Interviewer: A tryptophan sits on a strand of this site, with hydrophobic neighbours and charged helices nearby. The target is an EthD domain-containing protein from Pleosporales, and the binder is a 70-residue miniprotein with two helices.

Target: MPSVTVVVSYPSNHPETGEPLKFDMSYYITTHLPMIEKAWAPYGLQSWHVNEFQNPCPLSGQTPPYLVQTTCYFDTLENFKLALQNGSEEAKADVEKFSNVFPAMWVGEQVKTGTLKM

Starting binder: SADFLARSGLSPEARERIRMAYFQFMDEFIALMASDGGSDLARVNEMQRQYAAEQRELYRRILREERAAQ

Structure prediction before any mutation:
Amino acid sequence: MPSVTVVVSYPSNHPETGEPLKFDMSYYITTHLPMIEKAWAPYGLQSWHVNEFQNPCPLSGQTPPYLVQTTCYFDTLENFKLALQNGSEEAKADVEKFSNVFPAMWVGEQVKTGTLKM
Amino acid sequence: SADFLARSGLSPEARERIRMAYFQFMDEFIALMASDGGSDLARVNEMQRQYAAEQRELYRRILREERAAQ
């Protein structure tokens, strides 16, 4: 069973109103994500991270399409399928507690990984 | 912890339509992932693209309706 990456992205602007993303990062990190981690840890969740992107991008001067992005790594697709059956009702209802825009979600197989010595 | 969707400036009715569209998408995503179809990740990600397109159209319709009501 291949390893799986799940990406959850919150857009920089509301896609149709143009309103800027309003996002409670403190709630997300201290309440929402720990709830998800607890629900998914028994089902092969390996690690996760959250990025907050610079706006505007210092290289291009452009607004990035997403400002907040969480990436979750699962050991197998089968485990990710099982994980989704646990806590997802609570998770989806919780989004409006911290974001004025609902996220996009993408799923991919990990094609290659590596560990570098420092 | 406030209702951040309420900060969109949309009416409560419009926010409910948007919330329900997201919940329906999530239910369909979870159901697909529970099935053998969830092993086809191109299909899974196409569901996200379809949702994004439907969401854009829903918002356009809501904005037109709310502008006309003013």

What kind of evidence is there?

Designer: Every structure and binding effect here is computed, and none is measured. Each step mutates the parent, meaning the best binder so far.

Interviewer: What does S1G+I18S+F23G do, in the opening loop and first helix?

Designer: It is predicted to weaken binding. Glycine leaves position 1 without its contact to target Y27, and position 23 largely withdraws from target K92 and A93. S18 keeps target F102 and hydrogen-bonds to target H14, apparently too little to offset the lost side-chain surface.

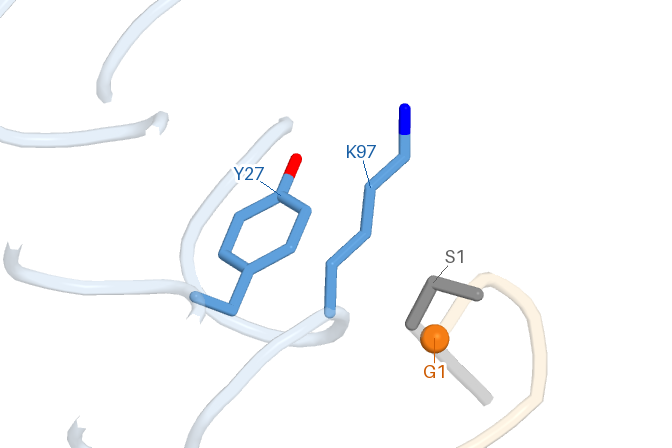
S1G near target Y27 and K97, with the old side chain gray, the new orange and target residues blue. Here and below, any dashes link polar atoms that lie close in one sampled model; the text counts only contacts that most of the models share.

Interviewer: And F29Y+S39Y+Y59L?

Designer: Predicted affinity is much lower. F29, on the first helix, nestles among target F80, L84, M105 and V107. Tyrosine loses F80 and V107, perhaps because its hydroxyl suits this greasy patch poorly. The other mutations remove hydrogen bonds to target K81 and H14.

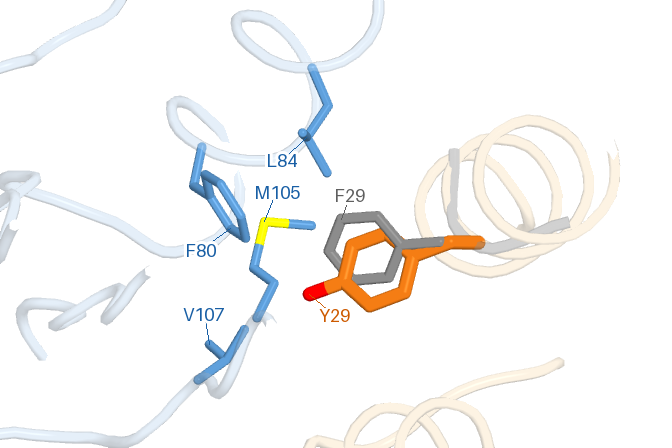
F29Y with target F80, L84, M105 and V107.

Interviewer: How does L5I+F23Q+Y59D fare?

Designer: It is expected to hurt. Loop residue 5 keeps target E96 but loses N100 and F102, and Q23 only grazes target K92. D59 loses the hydrogen bond to target H14 and puts an acid beside target E16. Any of these could contribute.

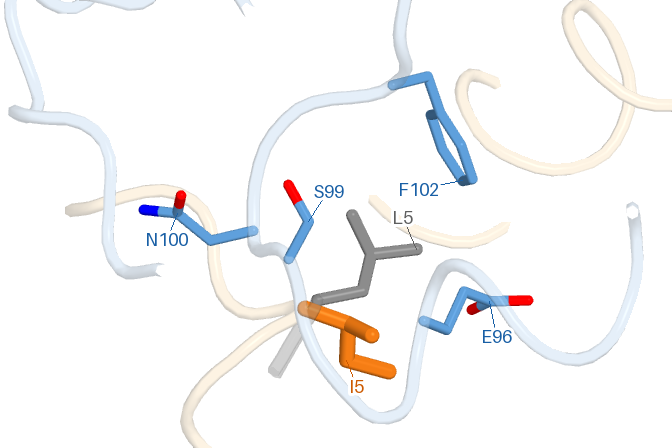
L5I with target E96, S99, N100 and F102.

Interviewer: What about M33L alone, late in the first helix?

Designer: That is predicted to diminish binding. Leucine still meets target F80, K81 and L84, but binder F29 loses target F80 and V107, and binder S35 loses its backbone hydrogen bond to K81. The branched side chain may unsettle neighbours that flexible methionine accommodates.

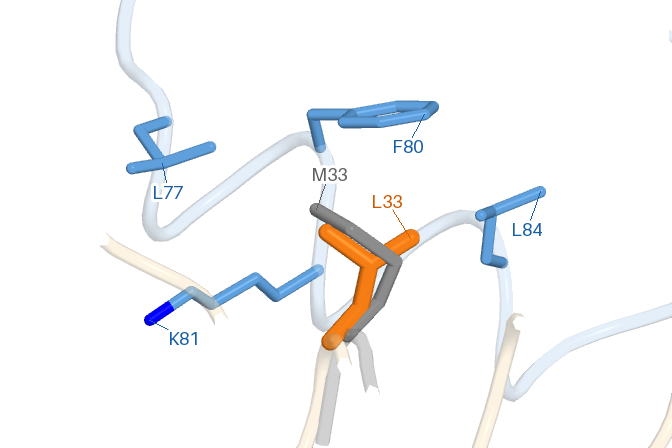
M33L with target L77, F80, K81 and L84.

Interviewer: And Y22M+D27R+I30S, along the same helix?

Designer: It is expected to be a far weaker binder, and no reliable bound arrangement emerges. In the parent, Y22 lies against target K92, F102 and P103, D27 forms a salt bridge with K92, and I30 touches target S88. Reversing the charge beside that lysine is one plausible cost.

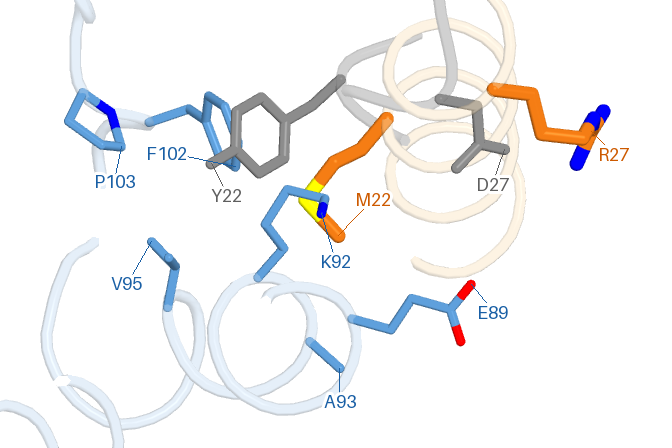
Y22M+D27R with target E89, K92, A93, V95, F102 and P103.

Interviewer: What comes of F4P+L41Y+Q48S?

Designer: It is predicted to strengthen binding, and becomes the parent. On the second helix, the larger Y41 adds target L77 to its contacts with V107, G108 and E109, while S48 preserves the hydrogen bond to target M105's backbone. P4 covers less target than phenylalanine and loses a backbone hydrogen bond to target E96, though it may stiffen the loop. The credit belongs to the set.

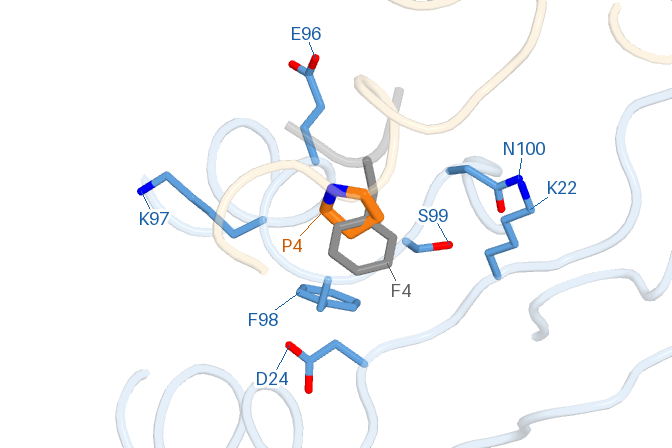
F4P with target K22, D24 and E96 through N100.

Interviewer: From that parent, what does M26V+M33L+Y59F do?

Designer: It is expected to hurt badly. The shorter V26 no longer reaches target M105, L33 loses target L84, and binder F29 loses target F80. F59 moves from target G18 and E19 to H14. Thinner hydrophobic contact along the first helix is a likely cost.

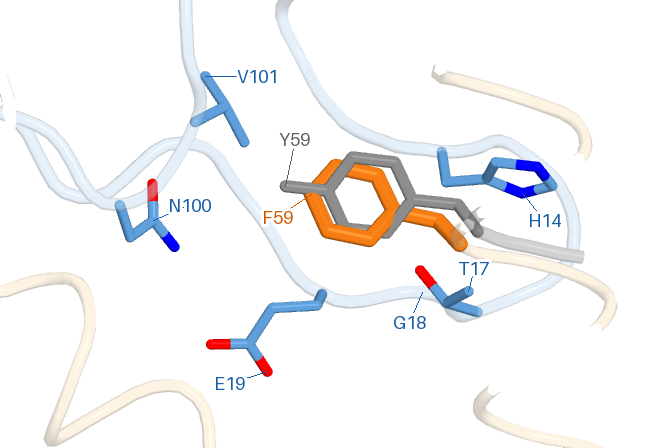
Y59F with target H14, T17, G18, E19, N100 and V101.

Interviewer: And P4F+F29L+Y41L?

Designer: Predicted affinity is far lower. F4 recovers its backbone hydrogen bond to target E96, but L29 loses target F80 and V107, and L41 loses target L77. Leucine is hydrophobic, yet seems too small to span what these rings cover.

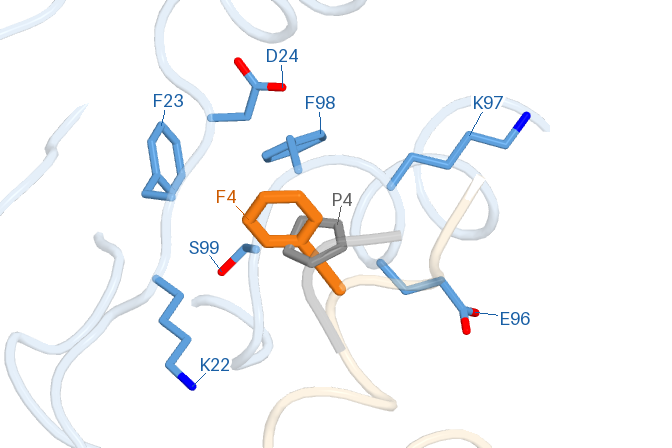
P4F with target K22, F23, D24 and E96 through S99.

Interviewer: What about P4F+F29Y+S48M?

Designer: This is predicted to weaken binding. Tyrosine at 29 again lets go of target F80 and V107. M48 lies along target A104 to W106 but gives up serine's hydrogen bond to the M105 backbone, which may leave a polar group on that strand unpaired.

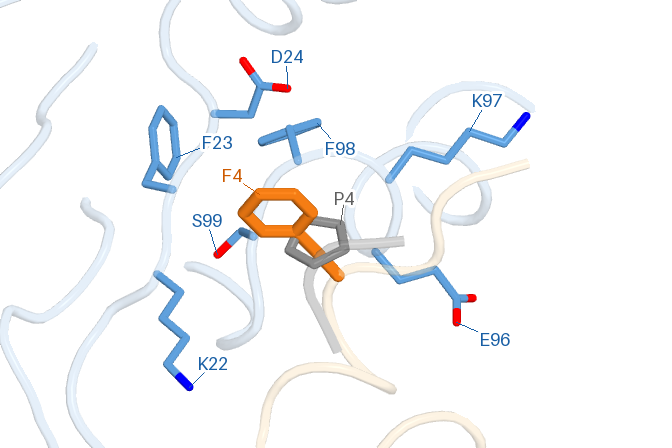
P4F beside target K22 through D24 and E96 through S99.

Interviewer: How does R7Q+L10Y+L63R fare, in the opening loop and second helix?

Designer: It is expected to help, and is carried forward. Q7 keeps the backbone hydrogen bond to target K22, while Y10 and R63 only brush the target around T17. Elsewhere, binder P4 gains K22 and binder Q55 hydrogen-bonds to target F102's backbone. The mutated residues' own contacts do not explain the gain.

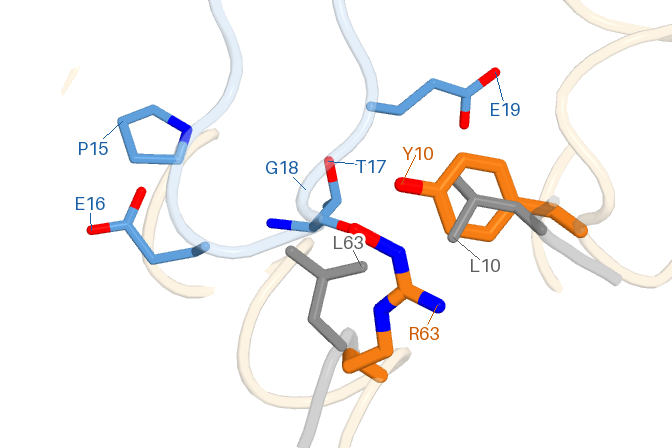
L10Y+L63R with target P15 through E19.

Interviewer: And F25I+I30W+N45I?

Designer: It is predicted to diminish binding sharply, leaving the binder's placement uncertain. The parent's N45 rests against the target tryptophan, W106, and hydrogen-bonds to target V107's backbone, a bond isoleucine's side chain cannot make. F25 and I30 touch the target only lightly, though a bulky W30 could crowd it.

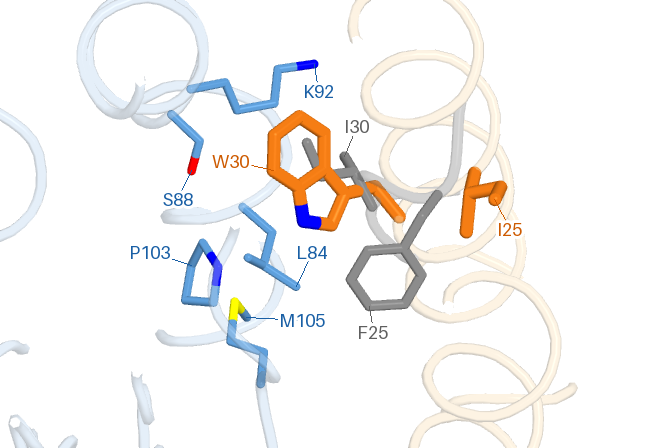
F25I+I30W with target L84, S88, K92, P103 and M105.

Interviewer: What does S8N+M26V+Y41V do?

Designer: Predicted affinity is much lower. N8 gains hydrogen bonding to target N100, but V26 again loses target M105, and V41 retains only target V107. Valine is short and a poor helix former, so either valine could be costly.

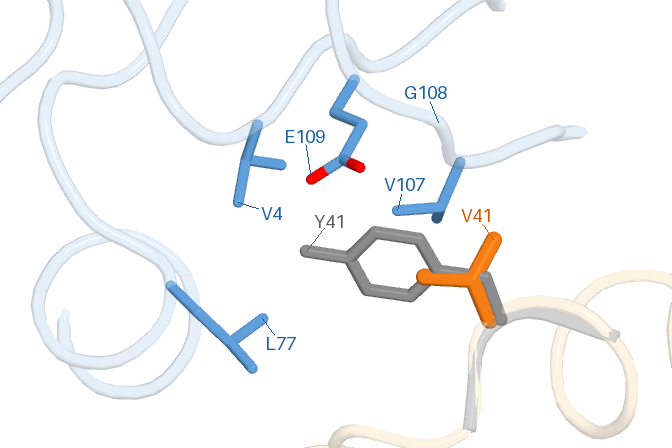
Y41V with target V4, L77, V107, G108 and E109.

Interviewer: What about R19Y+F23M+D27E, on the first helix?

Designer: It is expected to be a much weaker binder. Y19 touches target E96 and F102 but forfeits the salt bridge to E96, and M23 loses target A93. E27 keeps its charge yet loses the bridge to target K92, suggesting that side-chain length matters as well.

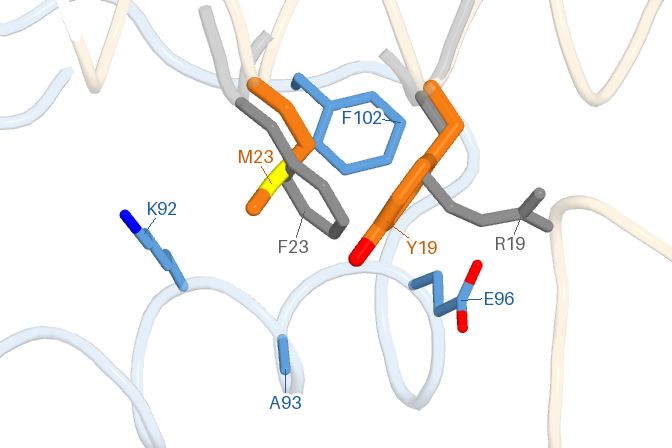
R19Y+F23M with target K92, A93, E96 and F102.

Interviewer: And S8T+Y22E+F23S?

Designer: That is predicted to weaken binding greatly, with no dependable complex to inspect. The parent's Y22 and F23 together cover target K92, A93, V95, F102 and P103. An acid and a small polar residue would probably cover this largely nonpolar surface poorly, although S8T may contribute too.

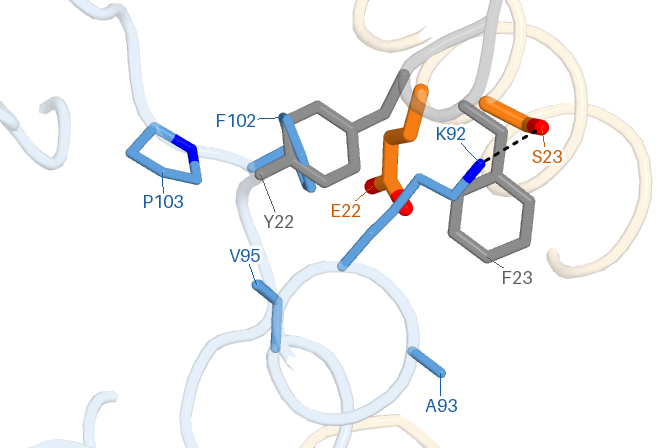
Y22E+F23S with target K92, A93, V95, F102 and P103.

Interviewer: What does S8T do by itself?

Designer: It is expected to hurt severely. Serine only skims target E19 and N100. Threonine settles against N100, while binder P4 loses target K22. Those small shifts do not explain so large an effect, though the loop may tolerate extra bulk poorly here.

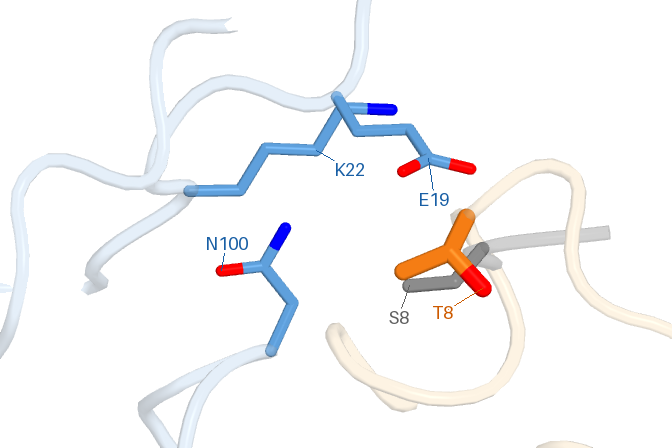
S8T with target E19, K22 and N100.

Interviewer: And Y59F by itself, on the second helix?

Designer: It is predicted to boost binding, and joins the parent. Without its hydroxyl, the ring moves from target T17 to N13 and V101, where a nonpolar ring may sit more comfortably. Binder S1 also gains target K97, and binder A2 gains target D24. The earlier loss with Y59F therefore probably reflects its companion mutations, though that parent differs.

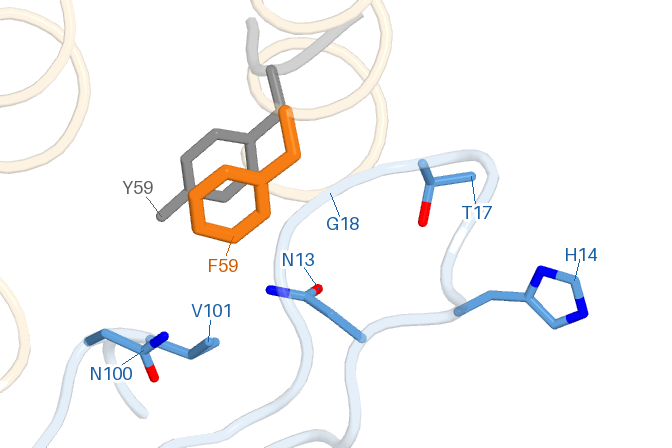
Y59F with target N13, H14, T17, G18, N100 and V101.

Interviewer: How does F29H+N45H+Y51F fare?

Designer: Predicted affinity is far lower, and the binder finds no convincing position. Histidine brings polarity to the hydrophobic patch that F29 fills, and at 45 it may disrupt the hydrogen bond to target V107's backbone. The parent's Y51 makes only glancing contact, but its share cannot be separated.

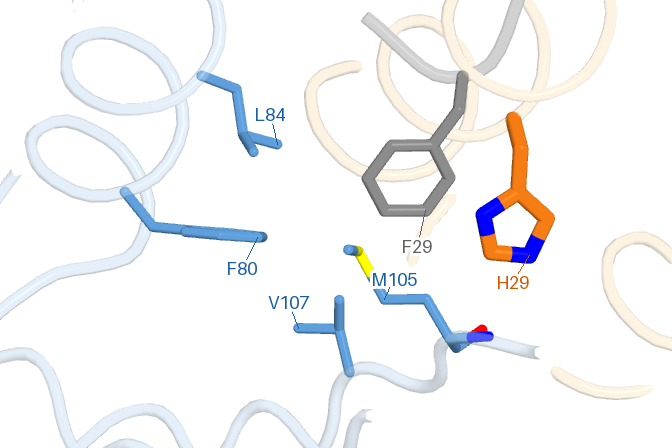
F29H with target F80, L84, M105 and V107.

Interviewer: What about F25Y+M33L+A34N?

Designer: Predicted binding is about unchanged, so the parent stays. Y25 adds a hydrogen bond to target M105's backbone and N34 adds one to target Q85, while L33 loses target L84 and binder A2 loses target D24. The new bonds may offset the cost that M33L carries alone.

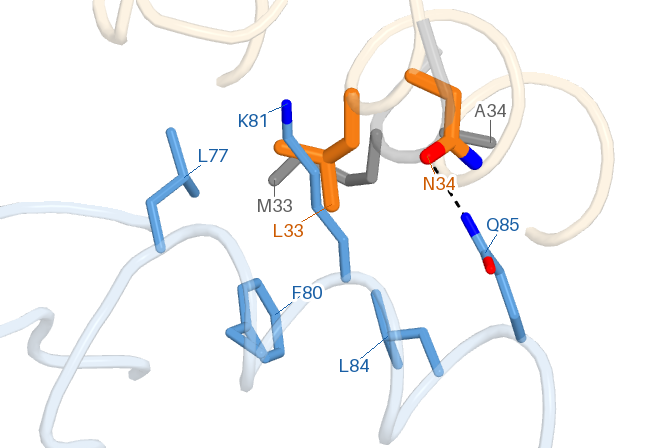
M33L+A34N with target L77, F80, K81, L84 and Q85.

Interviewer: And S8T+I18L+V44I?

Designer: It is expected to be a weaker binder. T8 makes only faint contacts, L18 loosens against target F102, and I44 meets target V107 just as valine does. Binder A2 and L5 lose target D24 and N100, respectively. S8T is a reasonable suspect, given its effect alone.

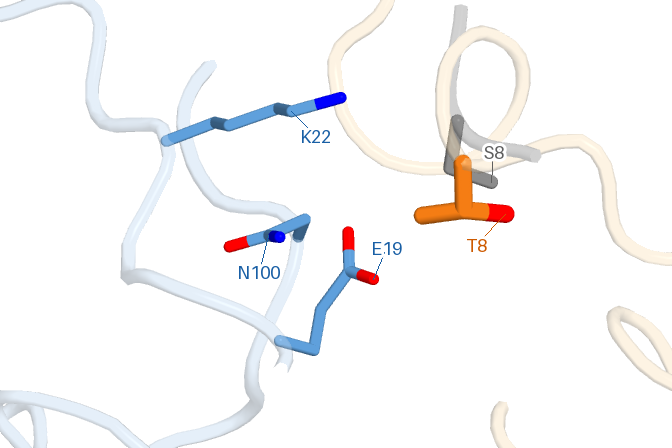
S8T beside target E19, K22 and N100.

Interviewer: Which design comes out best overall?

Designer: The one carrying F4P+R7Q+L10Y+L41Y+Q48S+Y59F+L63R. Its predicted affinity is far higher than the starting binder's, and its interface is modelled with confidence.

Final binder: SADPLAQSGYSPEARERIRMAYFQFMDEFIALMASDGGSDYARVNEMSRQYAAEQRELFRRIRREERAAQ

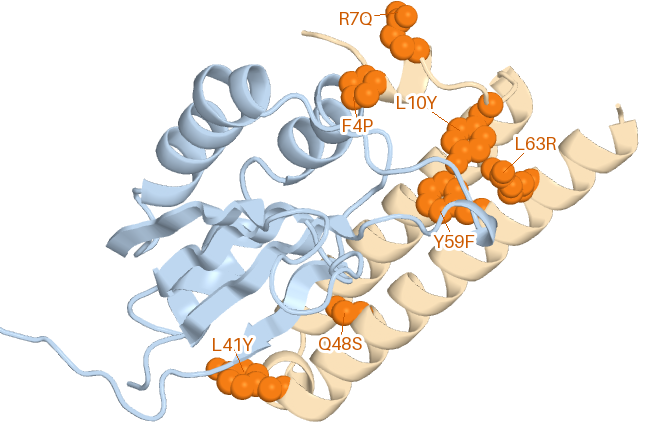
The final complex, with the target pale blue, the binder pale orange and side chains that differ from the start as orange spheres.

Interviewer: So what does this target want from a binder?

Designer: The predictions favor a hydrophobic face on the first helix, with phenylalanine at 29 and flexible methionines at 26 and 33, together covering target F80, L84, M105 and V107. They favor aromatics at 22 and 23, flanked by binder R19 and D27 in salt bridges with target E96 and K92.

On the second helix, they favor tyrosine at 41 reaching target L77, small polar side chains at 45 and 48 that hydrogen-bond to the backbone on either side of target W106, and phenylalanine at 59. In the opening loop, they favor keeping serine at 8.

They disfavor polar or smaller replacements at 29, shortened side chains at 26 and 41, stripped aromatics, broken salt bridges and threonine at 8. Only M33L, S8T and Y59F appear as single mutations, so the other preferences are inferences from combined changes.